Nanobody variants against a Micromonospora acyl carrier protein

The target is an acyl carrier protein from Micromonospora: MSSRLVRLVADVLALPVDQVDAQTGPATTAAWVSLRHLQIVAAVEDTYGIAITPREIRAVRSVADLRELLARRGIEE

The starting nanobody, numbered sequentially along its chain, is: EVQLVESGGGLVQPGRSLTLSCAASGFDVFLSRMGWYRQAPGKQRELVAAIWNETIHYIDSVRGRFTISRDNAKNSIYLQMNSLRPEDTALYYCARGTYSINVAAPFDYWGQGTQVTVSS

This is the structural model for those sequences.
Amino acid sequence: MSSRLVRLVADVLALPVDQVDAQTGPATTAAWVSLRHLQIVAAVEDTYGIAITPREIRAVRSVADLRELLARRGIEE
Amino acid sequence: EVQLVESGGGLVQPGRSLTLSCAASGFDVFLSRMGWYRQAPGKQRELVAAIWNETIHYIDSVRGRFTISRDNAKNSIYLQMNSLRPEDTALYYCARGTYSINVAAPFDYWGQGTQVTVSS
């Protein structure tokens, strides 16, 4: 089963959920352009009720990075 | 501060068209789930259309007649209403919501509304 985070990223990128995994990121995914990056961040903030700092936004390079960011806030994905 | 200002309502005959506009301020429309609701006299407010990114939802009674669209440069959304019918008469509200994978999920903020009246 796809996690909530994976489904969120797939939705924003308009990709089939089975094409999104922990390694999916801006460098490996043509759909993950800068506009979509901001949309992913906003969607994560809304979904998990958190605030993501500008430094954190710039540091996200993959779904795994988003999972780690959530883990630092006590949110298991 | 978040504001939504609707315009473009009016009195029109059945079969005619109107375009509603919603100018947003205090947030970026392209980062938000946006929609149009309507409320007819004596009825509950109902969703008409919603948009997030490339995902669009319409209720069945307006599908094929109404088109929601977004203009990021003007920070605005629109509702093009064609083939208007008397049952489309309502106060139309622009709405903003938090992200949801279900684009039609409940919204949390509405403007003041613009009146659309379709009458012979």

All structures and binding changes here come from a computational model of the interface, and none is measured.

The first design, with the starting nanobody as template, is Y99->F + I101->Y, both in CDR3. Y99 lies against target L8, A43 and D46, hydrogen-bonds to D11 and makes a backbone hydrogen bond with D46, while I101 rests on target D11. Predicted binding is much weaker, and the model finds no convincing bound position. Phenylalanine lacks the hydroxyl that presumably bonds to D11, though the bulk added at 101 could also be responsible.

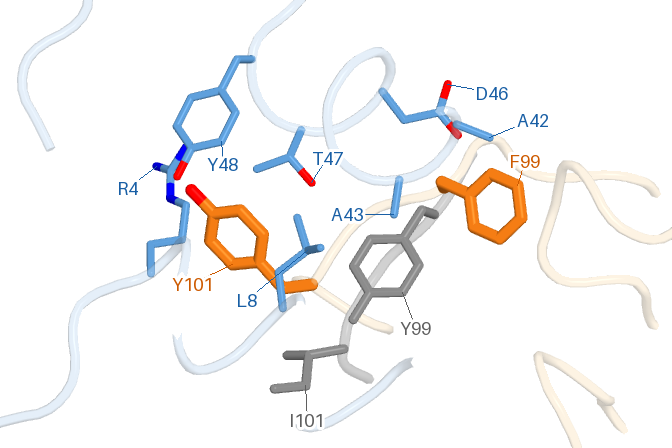
Y99->F + I101->Y laid onto the template's pose near target L8, A43 and D46, with old side chains gray, new ones orange and target residues blue. Here and below, any dashes link polar atoms that lie close in one sampled model; only those that persist from model to model count as bonds in the text.

Next comes T55->Y + Y99->N. T55, in CDR2, only grazes target D11, whereas Y99 bridges helical parts of the target. The predicted loss is large, with no reliable complex. Asparagine can hydrogen-bond, but is probably too short to replace the tyrosine.

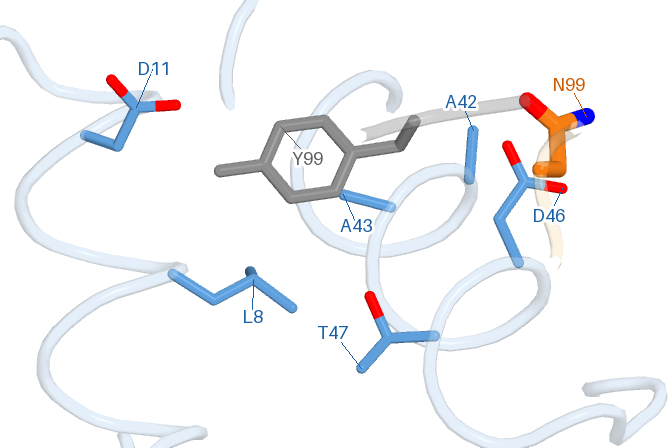
Y99->N on the template's pose, near target L8, D11 and D46.

F30->V + L31->R changes CDR1. F30 touches target L35 and has a backbone hydrogen bond with Q39, and L31 sits against target L38 and Q39. The pair is predicted to be very harmful, leaving the nanobody's placement uncertain. A charged arginine may suit this leucine-rich patch poorly.

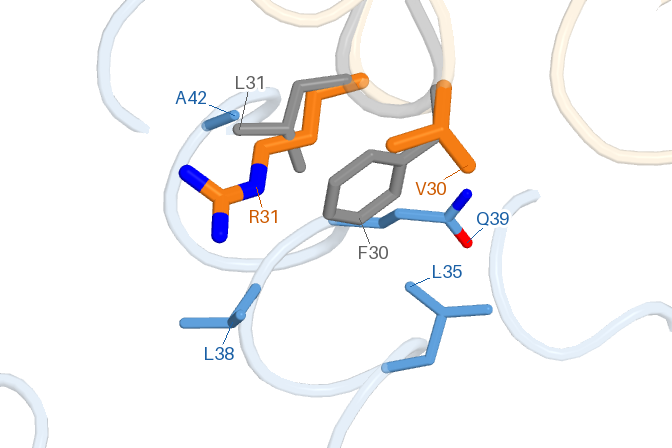
F30->V + L31->R on the template's pose, beside target L35, L38 and Q39.

F30->I + I101->P replaces the phenylalanine on target L35 and the isoleucine on target D11. Predicted binding is stronger, and this design becomes the template. I30 keeps both the L35 contact and the backbone bond with target Q39, while P101 only brushes D11. The contacts do not explain the gain, although proline might help by stiffening CDR3.

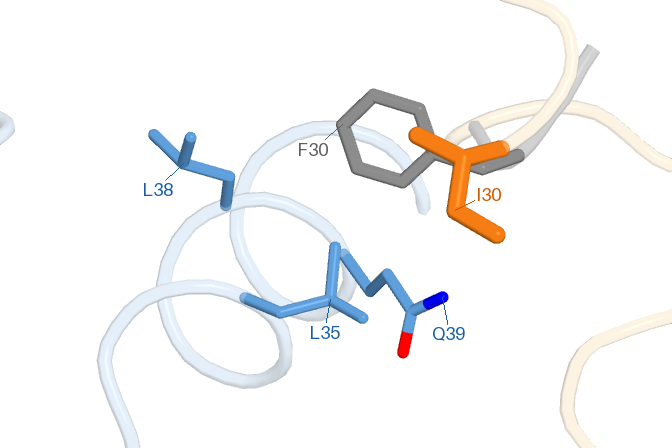
F30->I beside target L35, L38 and Q39.

On this template, I30->N + Y99->H changes the residues covering target L35 and the target's L8/A43 surface. Predicted binding is far weaker, without a dependable docking. Both replacements are more polar and probably cover those nonpolar side chains less well.

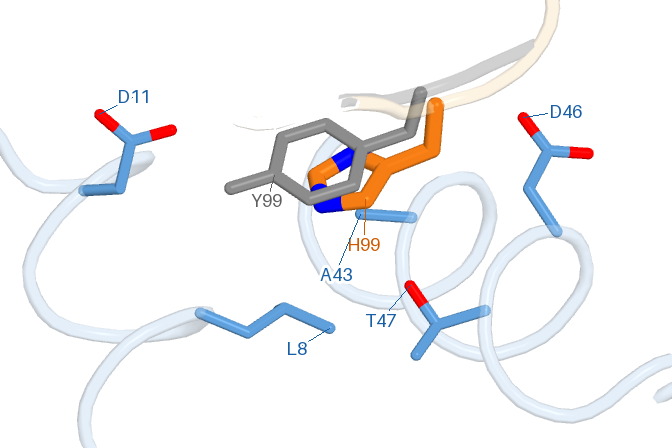
Y99->H on the template's pose, near target L8, D11 and A43.

I30->M + Y99->N alters the same two contacts. The result is a large predicted loss and no well-defined complex. Methionine keeps position 30 hydrophobic, so I suspect the missing tyrosine ring, but the two effects cannot be separated.

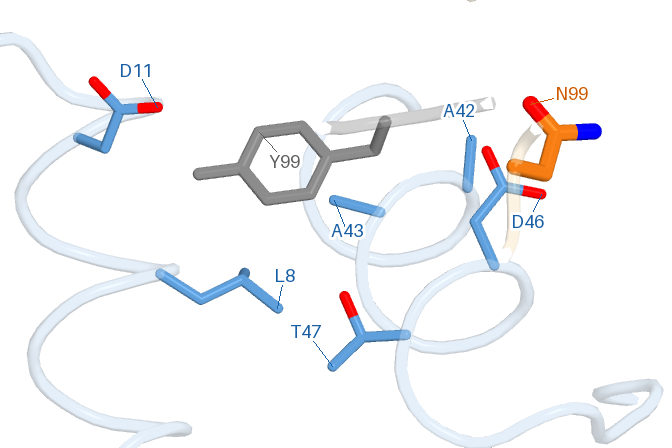
Y99->N on the template's pose, near target L8, A43 and D46.

L31->D + Y99->D replaces the leucine on target L38 and the tyrosine between target D11 and D46. This is predicted to be highly harmful, and no trustworthy pose emerges. Both mutations trade packing surface for negative charge, and D99 would probably be repelled by the target's aspartates.

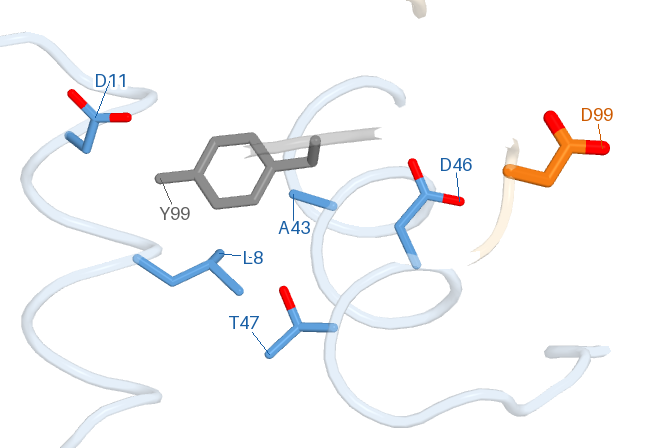
Y99->D on the template's pose, near target D11 and D46.

N53->Q + E54->W moves to CDR2. N53 hydrogen-bonds to target R36 and the backbone of target V12, and E54 forms a salt bridge with R36. Predicted binding is much weaker, and the interface is unresolved. Tryptophan cannot supply the charge that pairs with arginine, and the longer glutamine may fit poorly.

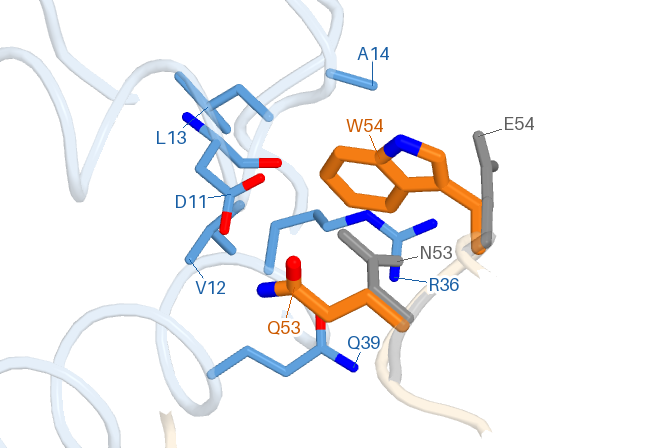
N53->Q + E54->W on the template's pose, near target V12 and R36.

L31->I + N53->R + Y99->H + P101->I involves all three loops, at residues that meet target L38, R36, L8 and, faintly, D11, respectively. A large predicted loss follows, with no secure placement. R53 could repel target R36, though losing the tyrosine is an equally plausible cause.

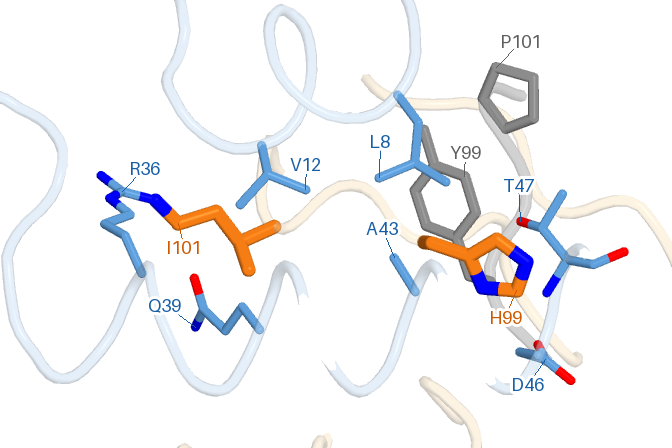
Y99->H + P101->I with target L8, A43 and D46.

In L31->S + N53->D, the outgoing leucine touches target L38 and Q39, and the asparagine bonds to target V12 and R36. Predicted binding is far weaker, and the model cannot settle on a complex. Aspartate looks like a reasonable partner for arginine, so the likelier cost is the hydrophobic surface lost at 31.

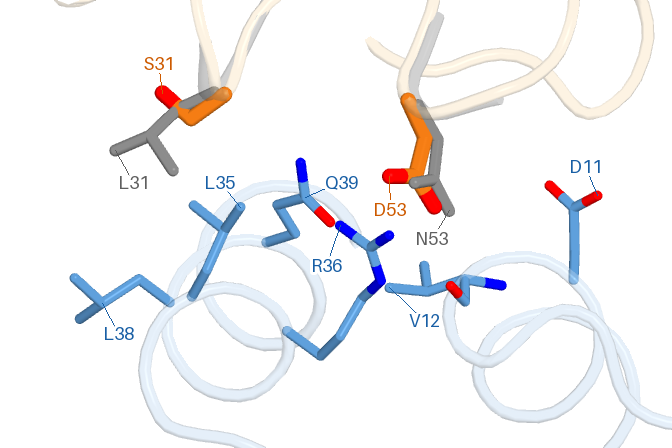
L31->S + N53->D on the template's pose, near target R36, L38 and Q39.

I30->M + E54->I changes the partners of target L35 and R36. The combination is predicted to be very harmful, and its bound geometry is uncertain. Isoleucine cannot form the salt bridge, which may explain the result, although a flexible methionine could add its own cost.

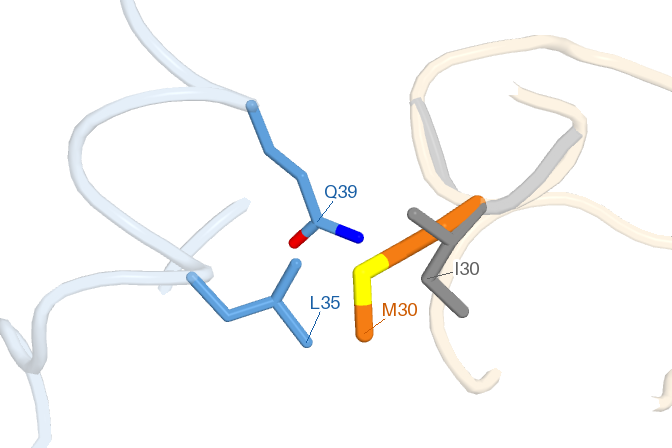
I30->M on the template's pose, beside target L35 and Q39.

In D28->F + N53->V + T55->K + I56->T, only N53 starts with persistent contacts, its hydrogen bonds to target V12 and R36. There is a predicted gain, and all four mutations enter the template. V53 gives up those bonds and leans on R36, K55 forms a salt bridge with target D11, and the nanobody's Y99 now also packs against D11. F28 and T56 make no lasting contact. The new charge pair is the most plausible contributor, but it is not tested alone.

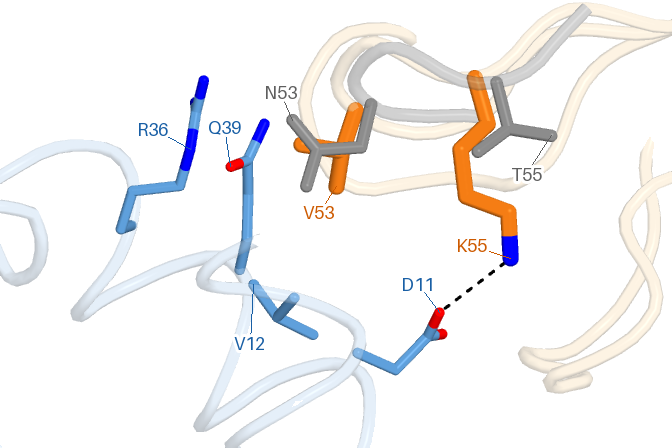
N53->V + T55->K with target D11, V12 and R36.

E54->P + Y99->W replaces the glutamate paired with target R36 and the tyrosine bonded to target D11. Predicted binding is much weaker, with no credible docking. Proline removes the charge and may distort CDR2, while tryptophan, though aromatic, is larger than tyrosine and lacks its hydroxyl.

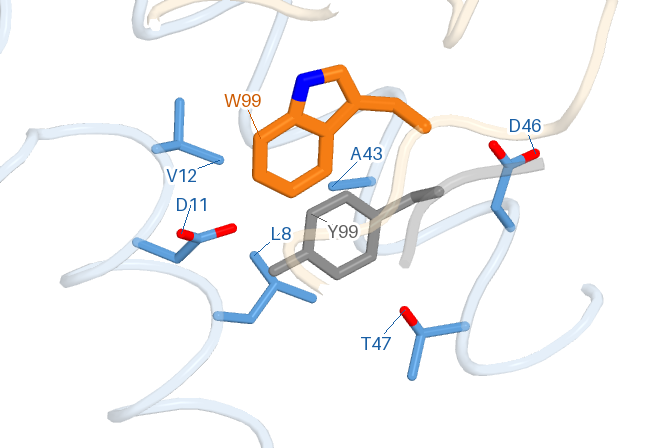
Y99->W on the template's pose, near target L8, D11 and D46.

V53->S + T56->I changes the valine resting on target R36 and a threonine with no regular partner. It is predicted to be helpful and becomes the template. S53 hydrogen-bonds to R36, I56 has no consistent contact, and the nanobody's Y99 loses its extra packing against target D11. A small hydroxyl plausibly suits the arginine, though an indirect effect of I56 is also possible.

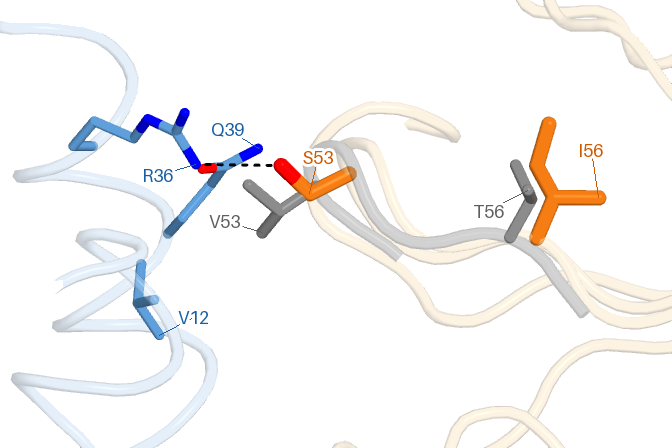
V53->S + T56->I with target V12, R36 and Q39.

I30->G + S53->Q + K55->N + Y99->N replaces the isoleucine on target L35, the serine bonded to target R36, and the lysine and tyrosine that both engage target D11. The predicted loss is large, and the model offers no firm placement. Glycine has no side chain to cover L35, and the two asparagines supply neither the charge nor the ring, so several contacts probably suffer at once.

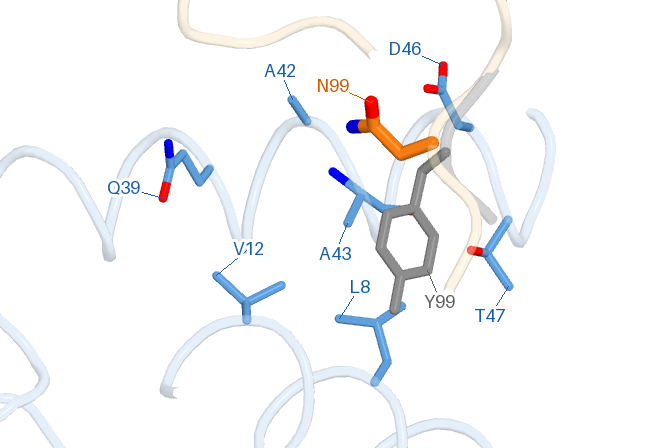
Y99->N on the template's pose, near target L8, A43 and D46.

In F28->L + I30->V + S53->V + E54->D, the outgoing F28 has no stable contact, I30 touches target L35, and S53 and E54 both engage target R36. The set is predicted to be harmless, with binding about unchanged, and the template stays. V30 retains the contacts of I30, V53 lies against target R36 and Q39, D54 keeps the salt bridge, and Y99 again packs against target D11. Preserving a branched hydrophobic side chain at 30 and the charge at 54 seems sufficient here. This also points toward R31 as the trouble in F30->V + L31->R, although the backgrounds differ.

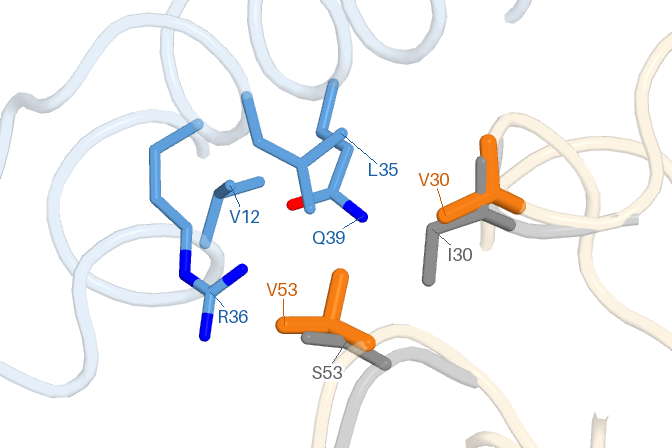
I30->V + S53->V with target L35, R36 and Q39.

I30->D + P101->R changes the isoleucine on target L35 and the proline that skims target D11. Predicted binding is far weaker, with no clear bound arrangement. Arginine could in principle pair with D11, but aspartate is probably a poor neighbor for leucine, and any stiffening from the proline is gone.

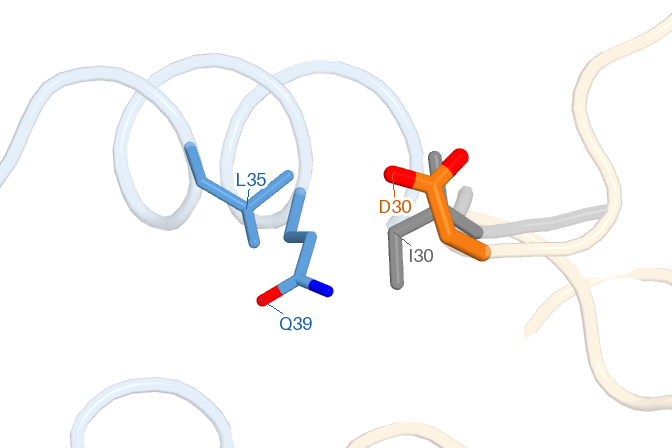
I30->D on the template's pose, beside target L35 and Q39.

I30->F + K55->T restores two starting residues, in place of the isoleucine on target L35 and the lysine paired with target D11. This is predicted to be very harmful, although the model still places the nanobody on the target. F30 touches target L35 and L38 and keeps the backbone bond with Q39, and the nanobody's E54 gains packing against target R36, but T55 hardly reaches D11. The lost salt bridge is the likeliest cost, and the extra packing apparently does not make up for it.

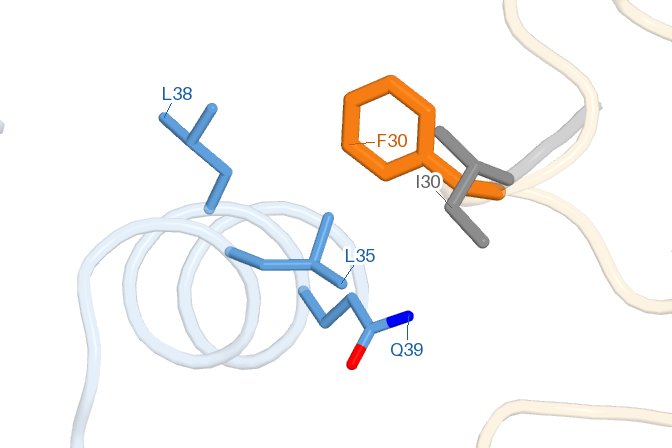
I30->F beside target L35, L38 and Q39.

L31->W + S53->Q + K55->M + T98->Y replaces the leucine on target L38 and Q39, the partners of target R36 and D11, and a CDR3 threonine resting on target D46. A large predicted loss results, and the complex is poorly defined. The two big rings may crowd the target's helical surface, while methionine cannot keep the salt bridge.

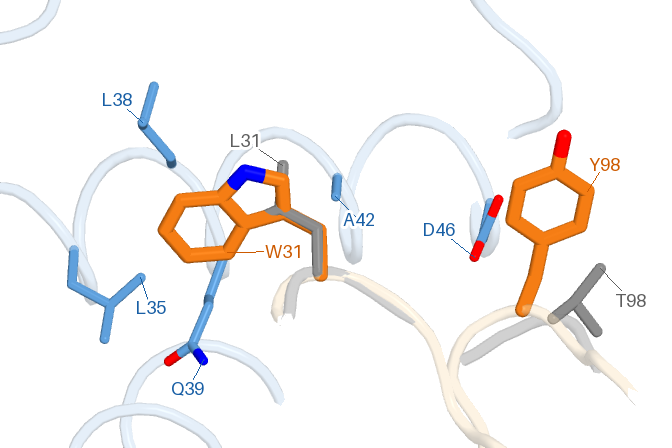
L31->W + T98->Y on the template's pose, near target L38, Q39 and D46.

The best design overall is the template left by V53->S + T56->I: EVQLVESGGGLVQPGRSLTLSCAASGFFVILSRMGWYRQAPGKQRELVAAIWSEKIHYIDSVRGRFTISRDNAKNSIYLQMNSLRPEDTALYYCARGTYSPNVAAPFDYWGQGTQVTVSS

It differs from the start by D28->F + F30->I + N53->S + T55->K + I101->P. Its predicted binding is far stronger than that of the starting nanobody, and the model is confident of its interface.

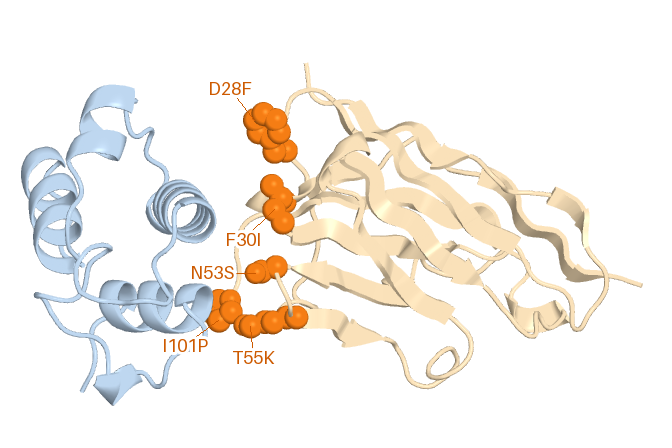
The whole final complex, with the target pale blue, the nanobody pale orange and the side chains that differ from the start as orange spheres.

Against this target, the predictions favor a binder that combines hydrophobic packing with two complementary charges. In CDR1, they favor isoleucine or valine at 30 against target L35, and leucine at 31 against target L38 and Q39. In CDR2, they favor a small side chain at 53, with serine hydrogen-bonding to target R36 and valine also tolerated, an acid at 54 to pair with that arginine, and lysine at 55 to pair with target D11. In CDR3, they favor tyrosine at 99, which covers target L8 and A43 while bonding to D11 and D46. Every design that replaces it has much weaker predicted binding, even with another aromatic ring, though each also carries other mutations.

The nanobody's W52, on target Q39, and T98, on target D46, complete the interface, but the first is never varied and the second only once. Proline at 101 is compatible with the best predictions despite making little contact, and positions 28 and 56 show no direct role. The predictions argue against polar or charged side chains at 30 and 31, long ones at 53, removing the charge at 54 or 55, and giving up the tyrosine at 99.